The target is a GbsR/MarR family transcriptional regulator from Mycobacterium sp.

Target sequence: MGREDFRHAWAARAGNYFADTFGLAPITARLLAWLMICEPAEQSGSDLAAALGVSRASITSSLGLTQAARLVGRRSRPGDRTVYYVIDDGAWHSVLRRRITAMATFVEIADEAIDLLADDPSVRRIRDARDVFAWLGSLTDAPELQHPPKDSQK

Starting binder: PPSGREEAENLEKFRRMQAPRVDDRAAARLARGAEDGDVAEARDEAGALTFGFNFLMHVLTTIVRRRLEEE

This is the structural model for those sequences.
Amino acid sequence: MGREDFRHAWAARAGNYFADTFGLAPITARLLAWLMICEPAEQSGSDLAAALGVSRASITSSLGLTQAARLVGRRSRPGDRTVYYVIDDGAWHSVLRRRITAMATFVEIADEAIDLLADDPSVRRIRDARDVFAWLGSLTDAPELQHPPKDSQK
Amino acid sequence: PPSGREEAENLEKFRRMQAPRVDDRAAARLARGAEDGDVAEARDEAGALTFGFNFLMHVLTTIVRRRLEEE
């Protein structure tokens, strides 16, 4: 199998995984997978439309979610009006960090109510939710997320 | 120690709070360019949040599973 044929086969498989695992529309999932494996890494809208076999309008619509998630960035070149798309460096980690930060914000909101309301019956309901968010936050401090597995340290 | 069972229970509770998947037919209609820019932008932002939660949930599930295997 040639490299280009493999890139398309891989993008199809990875795209199916993204759609199933992350709840992405099939076209959006395939677009993201293609941007992970394509050469060159920066692709124009026309390049993407040709690669996926869909219209330019479908590409533009599918890019919306990926740009809102800050996975896919836009690039331009001096003297070239063409817009290119690429997965930003560190984008996957940045998506996770924003979700982790959102969890920490809720813990702060919940703690304010718990402190103020003390013995109020609602505190139990608030605390139940708060404890799940705090526990999830503690998992994001896990060594698996912070450091490569190495035996030279602890 | 039964702390791993407690973690699995908390993770399951978190999964049940997860946002529903974006409907494929609704997403396809939006992708075909319903030209209400405000609606399309709102749908893109909601989809991005759903994706982020699903991604985080997948990562956390993997961490919990590894911890349960170690204990």

All structures and binding outcomes here are computed, not measured.

Trial 1 makes N54T in the binder's second helix, where Asn54 rests against target Phe22 and hydrogen-bonds to its backbone. The variant is predicted to bind far less avidly than the starting design, which stays. No reliable pose emerges. Threonine's short, branched side chain may not reach that backbone.

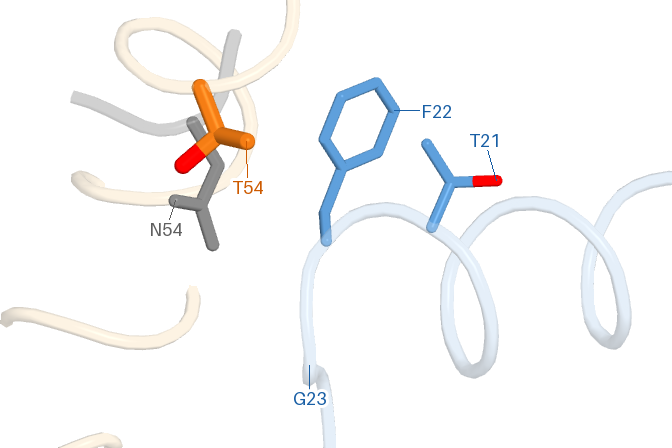
N54T near target Thr21, Phe22 and Gly23, with the old side chain gray, the new one orange and target residues blue. Each close-up shows one of several predicted models, with close polar atoms joined by dashes; some don't hold up in repeat predictions, and the text doesn't count them.

Trial 2 makes E7Q+L49E. Glu7, in the first helix, lies against target Trp135, and Leu49, in the second, grazes target Arg99. Relative to the starting design, the predicted interaction is stronger, and both edits carry forward. Gln7 stays on Trp135, Glu49 forms a salt bridge with Arg99, and binder Phe14 picks up target Phe133. The charge pairing is a plausible cause, though neither edit is tested alone.

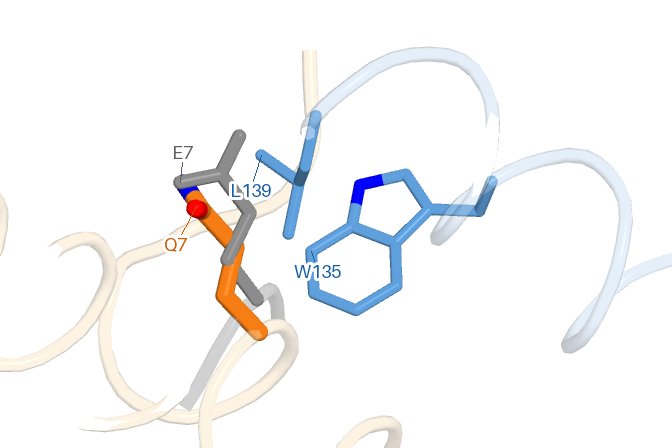
E7Q beside target Trp135 and Leu139.

Trial 3 makes N10D+K13N+G52S. Asn10 and Lys13, in the first helix, touch target Trp135 and Val132 respectively, while the backbone of Gly52, in the second, hydrogen-bonds to target Arg99. The predicted outcome against the best design so far is a loss, and the edits are dropped. With no dependable pose, the cause is unresolved.

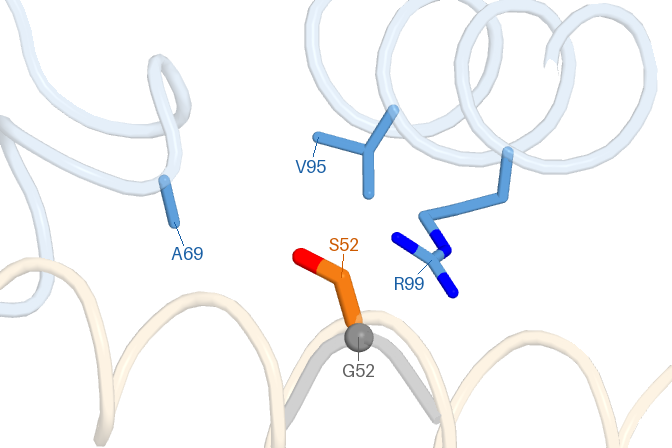
G52S near target Ala69, Val95 and Arg99.

Trial 4 makes G47I+L60T in the second helix. Gly47 brushes target Leu65, and Leu60 sits on target Leu136. Predicted affinity falls sharply, so neither edit is kept. The binder cannot be placed with confidence. Isoleucine may crowd a close approach, or threonine may weaken a hydrophobic contact.

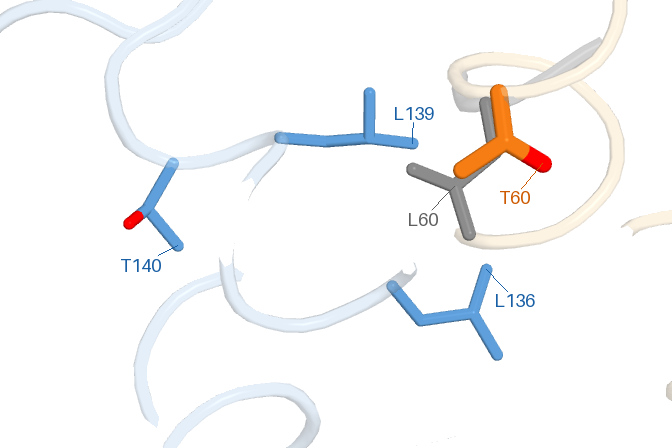
L60T near target Leu136, Leu139 and Thr140.

Trial 5 makes P2L+Q7P+R21Q+F55L. Pro2, in the N-terminal loop, and Gln7 touch target Trp135, and Arg21 has no consistent partner. Phe55 nestles among target Phe22, Trp92, Val95 and Leu96. After these edits, the binder is expected to bind much more loosely, and the set is discarded. The pose is uncertain. Proline at 7 is a suspect, since it lacks the backbone NH that helices use for hydrogen bonding.

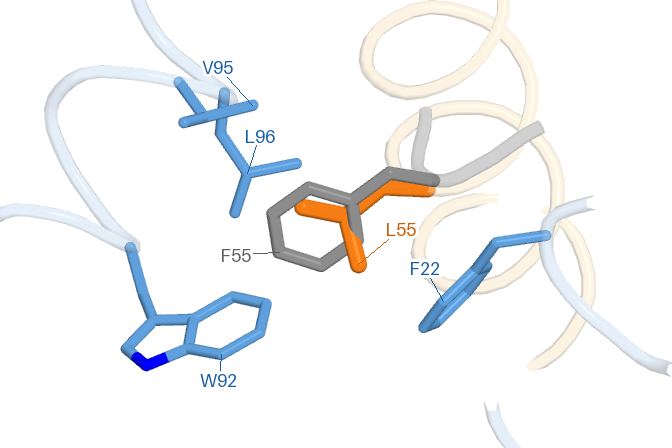
F55L among target Phe22, Trp92, Val95 and Leu96.

Trial 6 makes Q7E+N10P+D44A+E49L. Gln7 and Asn10 contact target Trp135, Asp44 lies against target Gly64 and Leu65, and Glu49 pairs with target Arg99. The variant is predicted to bind far less avidly than the best design so far and is set aside. No convincing complex forms. Losing the salt bridge, trimming Asp44 and putting proline in a helix could each contribute.

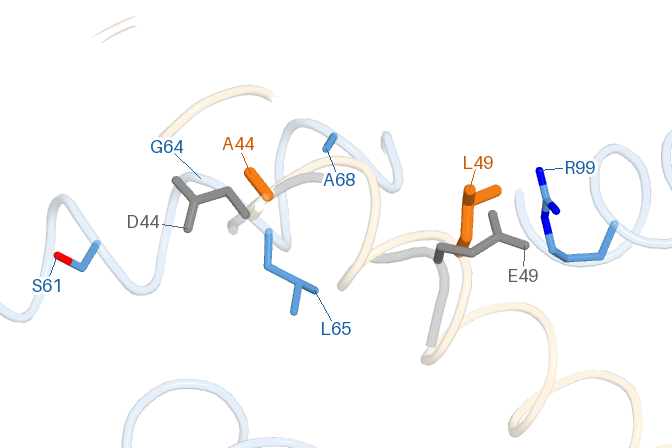
D44A+E49L near target Gly64, Leu65 and Arg99.

Trial 7 makes A48F+F55Y. Ala48, in the second helix, faces target Ala68 and Ala69, and Phe55 occupies the hydrophobic patch around target Trp92. Relative to the best design so far, the modelled interaction is much weaker, and both edits are dropped. Without a trustworthy pose, either explanation remains possible: a ring too large for position 48, or a hydroxyl buried unfavorably at 55.

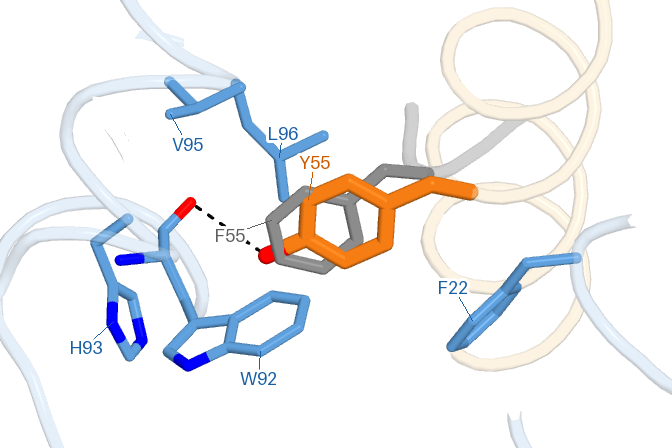
F55Y near target Phe22, Trp92, Val95 and Leu96.

Trial 8 makes K13V+M17W+Q18S+A48L. Along the first helix, Lys13 touches target Val132, Met17 touches Val132 and Phe133, and Gln18 skims Phe133. Ala48 faces the target's two alanines. The predicted outcome is a large loss, leaving the best design so far unchanged. The binder finds no clear placement. Added bulk at 17 or 48 may be responsible.

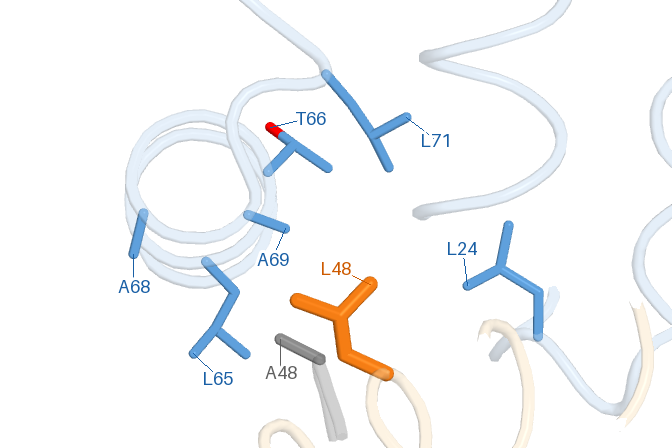
A48L near target Leu65, Ala68 and Ala69.

Trial 9 makes N10F+F14S+V64W. Asn10 and the second helix's Val64 both contact target Trp135, while Phe14 lies against target Met103, Phe133 and Leu136. Predicted affinity drops steeply, and nothing carries forward. No credible pose results. Serine probably leaves Phe14's hydrophobic site unfilled, and the new rings may also crowd Trp135.

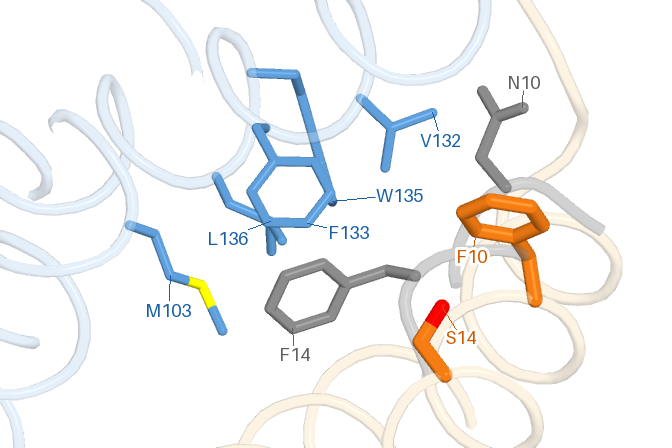
F14S+N10F near target Met103, Phe133, Trp135 and Leu136.

Trial 10 makes G52L, replacing the glycine whose backbone hydrogen-bonds to target Arg99. After this edit, the binder is expected to bind tighter, and it becomes the best design so far. Leu52 trades that bond for packing against target Ala69, Val95 and Arg99. Binder Gln7 gains a hydrogen bond to Trp135, Leu56 shifts from Arg99 to Ile100, Ile63 reaches Glu144, and Phe14 leaves Phe133. Leucine probably fills a largely nonpolar gap and steadies the helix, which the earlier serine would do less well.

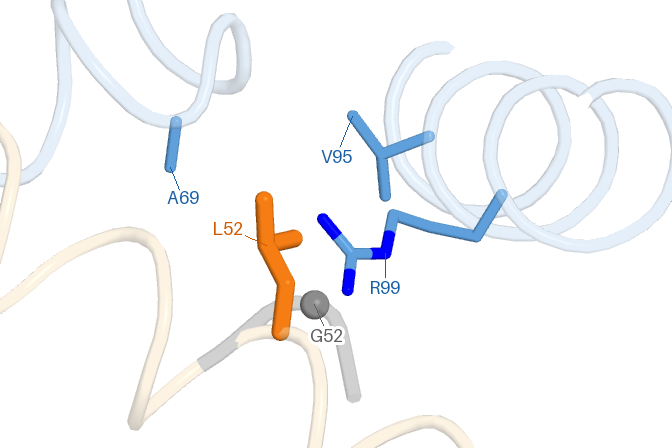
G52L beside target Ala69, Val95 and Arg99.

Trial 11 makes Q18M, where glutamine only skims target Phe133. The variant is predicted to bind about as well as the best design so far and is not adopted. Met18 finds no lasting partner, and binder Gln7 loses its hydrogen bond to target Trp135. Position 18 appears peripheral.

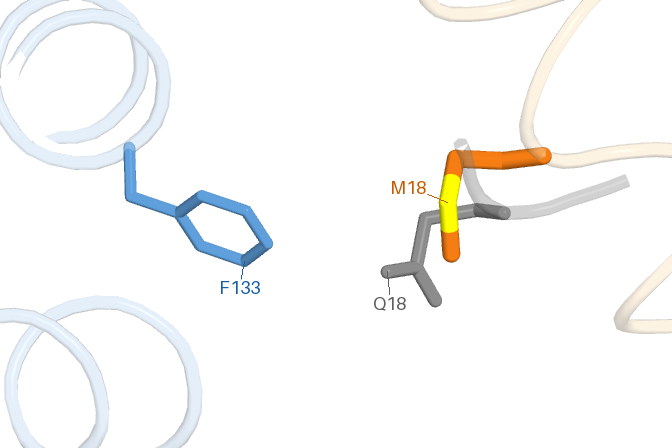
Q18M near target Phe133.

Trial 12 makes F14L+A48W+I63H+R67Y. Phe14 contacts target Met103 and Leu136, and Ala48 faces target Ala68 and Ala69. Late in the second helix, Ile63 touches target Glu144 and Arg67 grazes target Leu139 and Ala142. The predicted interaction is far weaker than that of the best design so far, and the edits are dropped. The pose is unreliable. Every enlargement of Ala48 so far accompanies a large loss, suggesting little room there, though none is isolated.

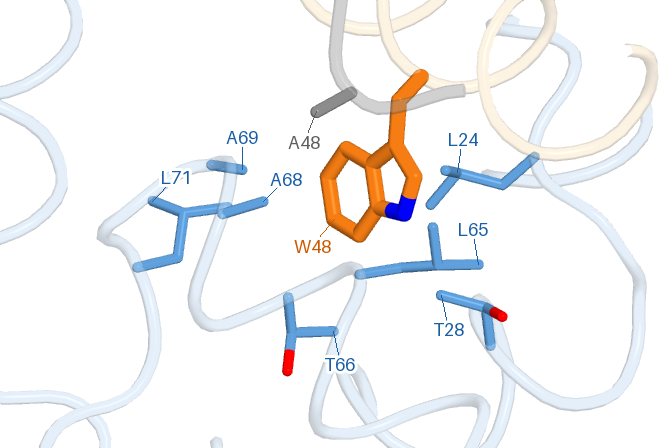
A48W near target Leu65, Ala68, Ala69 and Leu71.

Trial 13 makes N54L, at the asparagine that hydrogen-bonds to the backbone of target Phe22. The predicted outcome is a large loss, and Asn54 stays. The complex cannot be modelled confidently. Leucine is close to asparagine in size but nonpolar, so it may cover the target's backbone without satisfying it.

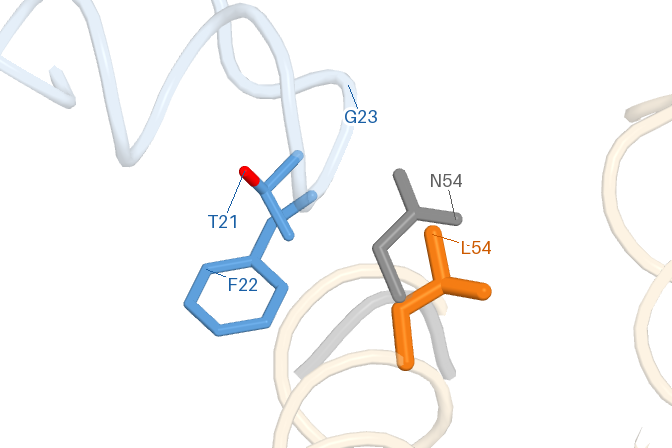
N54L near target Thr21, Phe22 and Gly23.

Trial 14 makes N10H+N54R, changing the asparagines that contact target Trp135 and Phe22 respectively. Predicted affinity is roughly maintained, and the best design so far stands. His10 touches target Asp131 and Trp135, while Arg54 lies against Phe22 without the hydrogen bond. Binder Met17 and Leu60 add contacts with target Ala129 and Leu136. Position 54 may accept a flexible, polar-tipped side chain even without that bond, although His10 could be compensating.

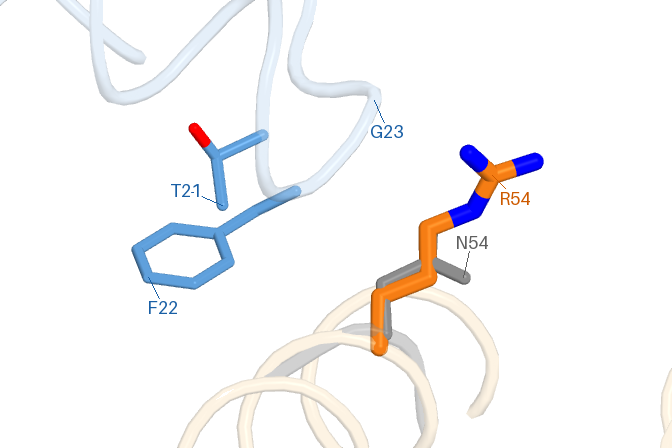
N54R near target Thr21, Phe22 and Gly23.

Trial 15 makes P2L+Q18M+N54R+F55L. Pro2 and Gln18 lightly touch target Trp135 and Phe133, Asn54 bonds to the backbone of target Phe22, and Phe55 fills the patch around target Trp92. After these edits, the binder is expected to bind tighter, and the whole set carries forward. Leu2 settles onto Trp135, Met18 only brushes Phe133, and Arg54 now makes the backbone hydrogen bond. Leu55 keeps target Phe22, Trp92 and Leu96 but gives up Val95. Binder Met17 gains target Val132, and Phe51 loses target Ala69.

Better coverage of Trp135 may help, but no edit can take sole credit. P2L and F55L also appear in trial 5, so that loss probably reflects their companions or the earlier background.

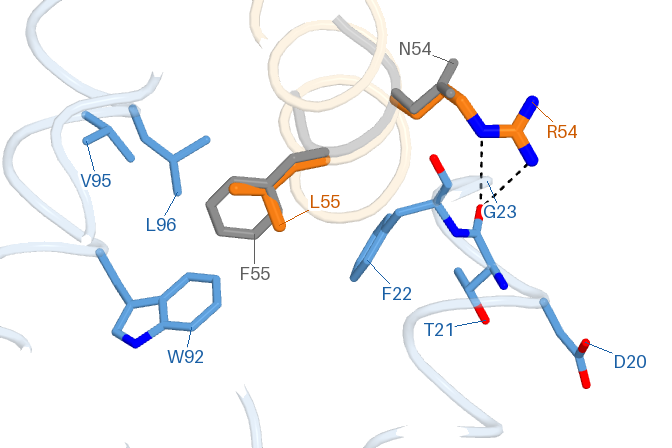
F55L+N54R near target Phe22, Trp92, Val95 and Leu96.

Trial 16 makes R29I+D36E in the first helix plus R65E in the second. None of these residues holds a persistent target contact. The variant is predicted to bind more avidly than the best design so far and replaces it. The new side chains also lack regular partners, though binder Phe51 regains target Ala69. The contacts do not clearly explain the gain, which might involve overall charge or helix stability.

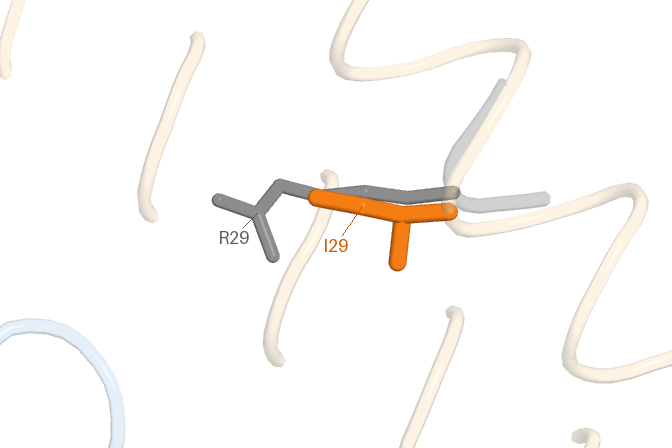
R29I, with no target residue close enough to be drawn.

The trial 16 design is the best overall, with a confidently modelled interface and far stronger predicted binding than the start. It carries P2L+E7Q+Q18M+R29I+D36E+L49E+G52L+N54R+F55L+R65E.

Final binder: PLSGREQAENLEKFRRMMAPRVDDRAAAILARGAEEGDVAEARDEAGAETFLFRLLMHVLTTIVERRLEEE

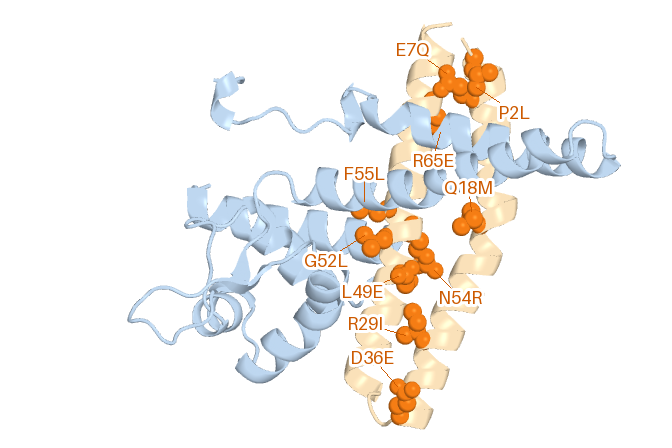
The final complex, with the target pale blue, the binder pale orange and side chains that differ from the start as orange spheres.

The predictions favor a hydrophobic face on the binder's second helix. Phe51, Leu52 and Leu55 cover the target surface around Phe22, Ala69, Trp92 and Val95, and Leu56, Val59 and Leu60 continue over Leu96, Met103 and Leu136. Leucine in place of Gly52 is the best-isolated gain. From the first helix, Phe14 covers target Met103 and Leu136, and Met17 meets Phe133. Binder Leu2, Gln7, Asn10, Leu11 and Val64 surround target Trp135.

The favored polar contacts pair binder Glu49 with target Arg99, Arg66 with Glu144, His58 with Tyr17, and Asp44 with the Leu65 backbone. Position 54 suits asparagine or arginine, both able to hydrogen-bond to the backbone of target Phe22.

The predictions argue most directly against threonine or leucine at 54. On evidence from combined edits only, they also discourage anything larger than alanine at 48, small polar residues at 14 or 60, and proline within the first helix.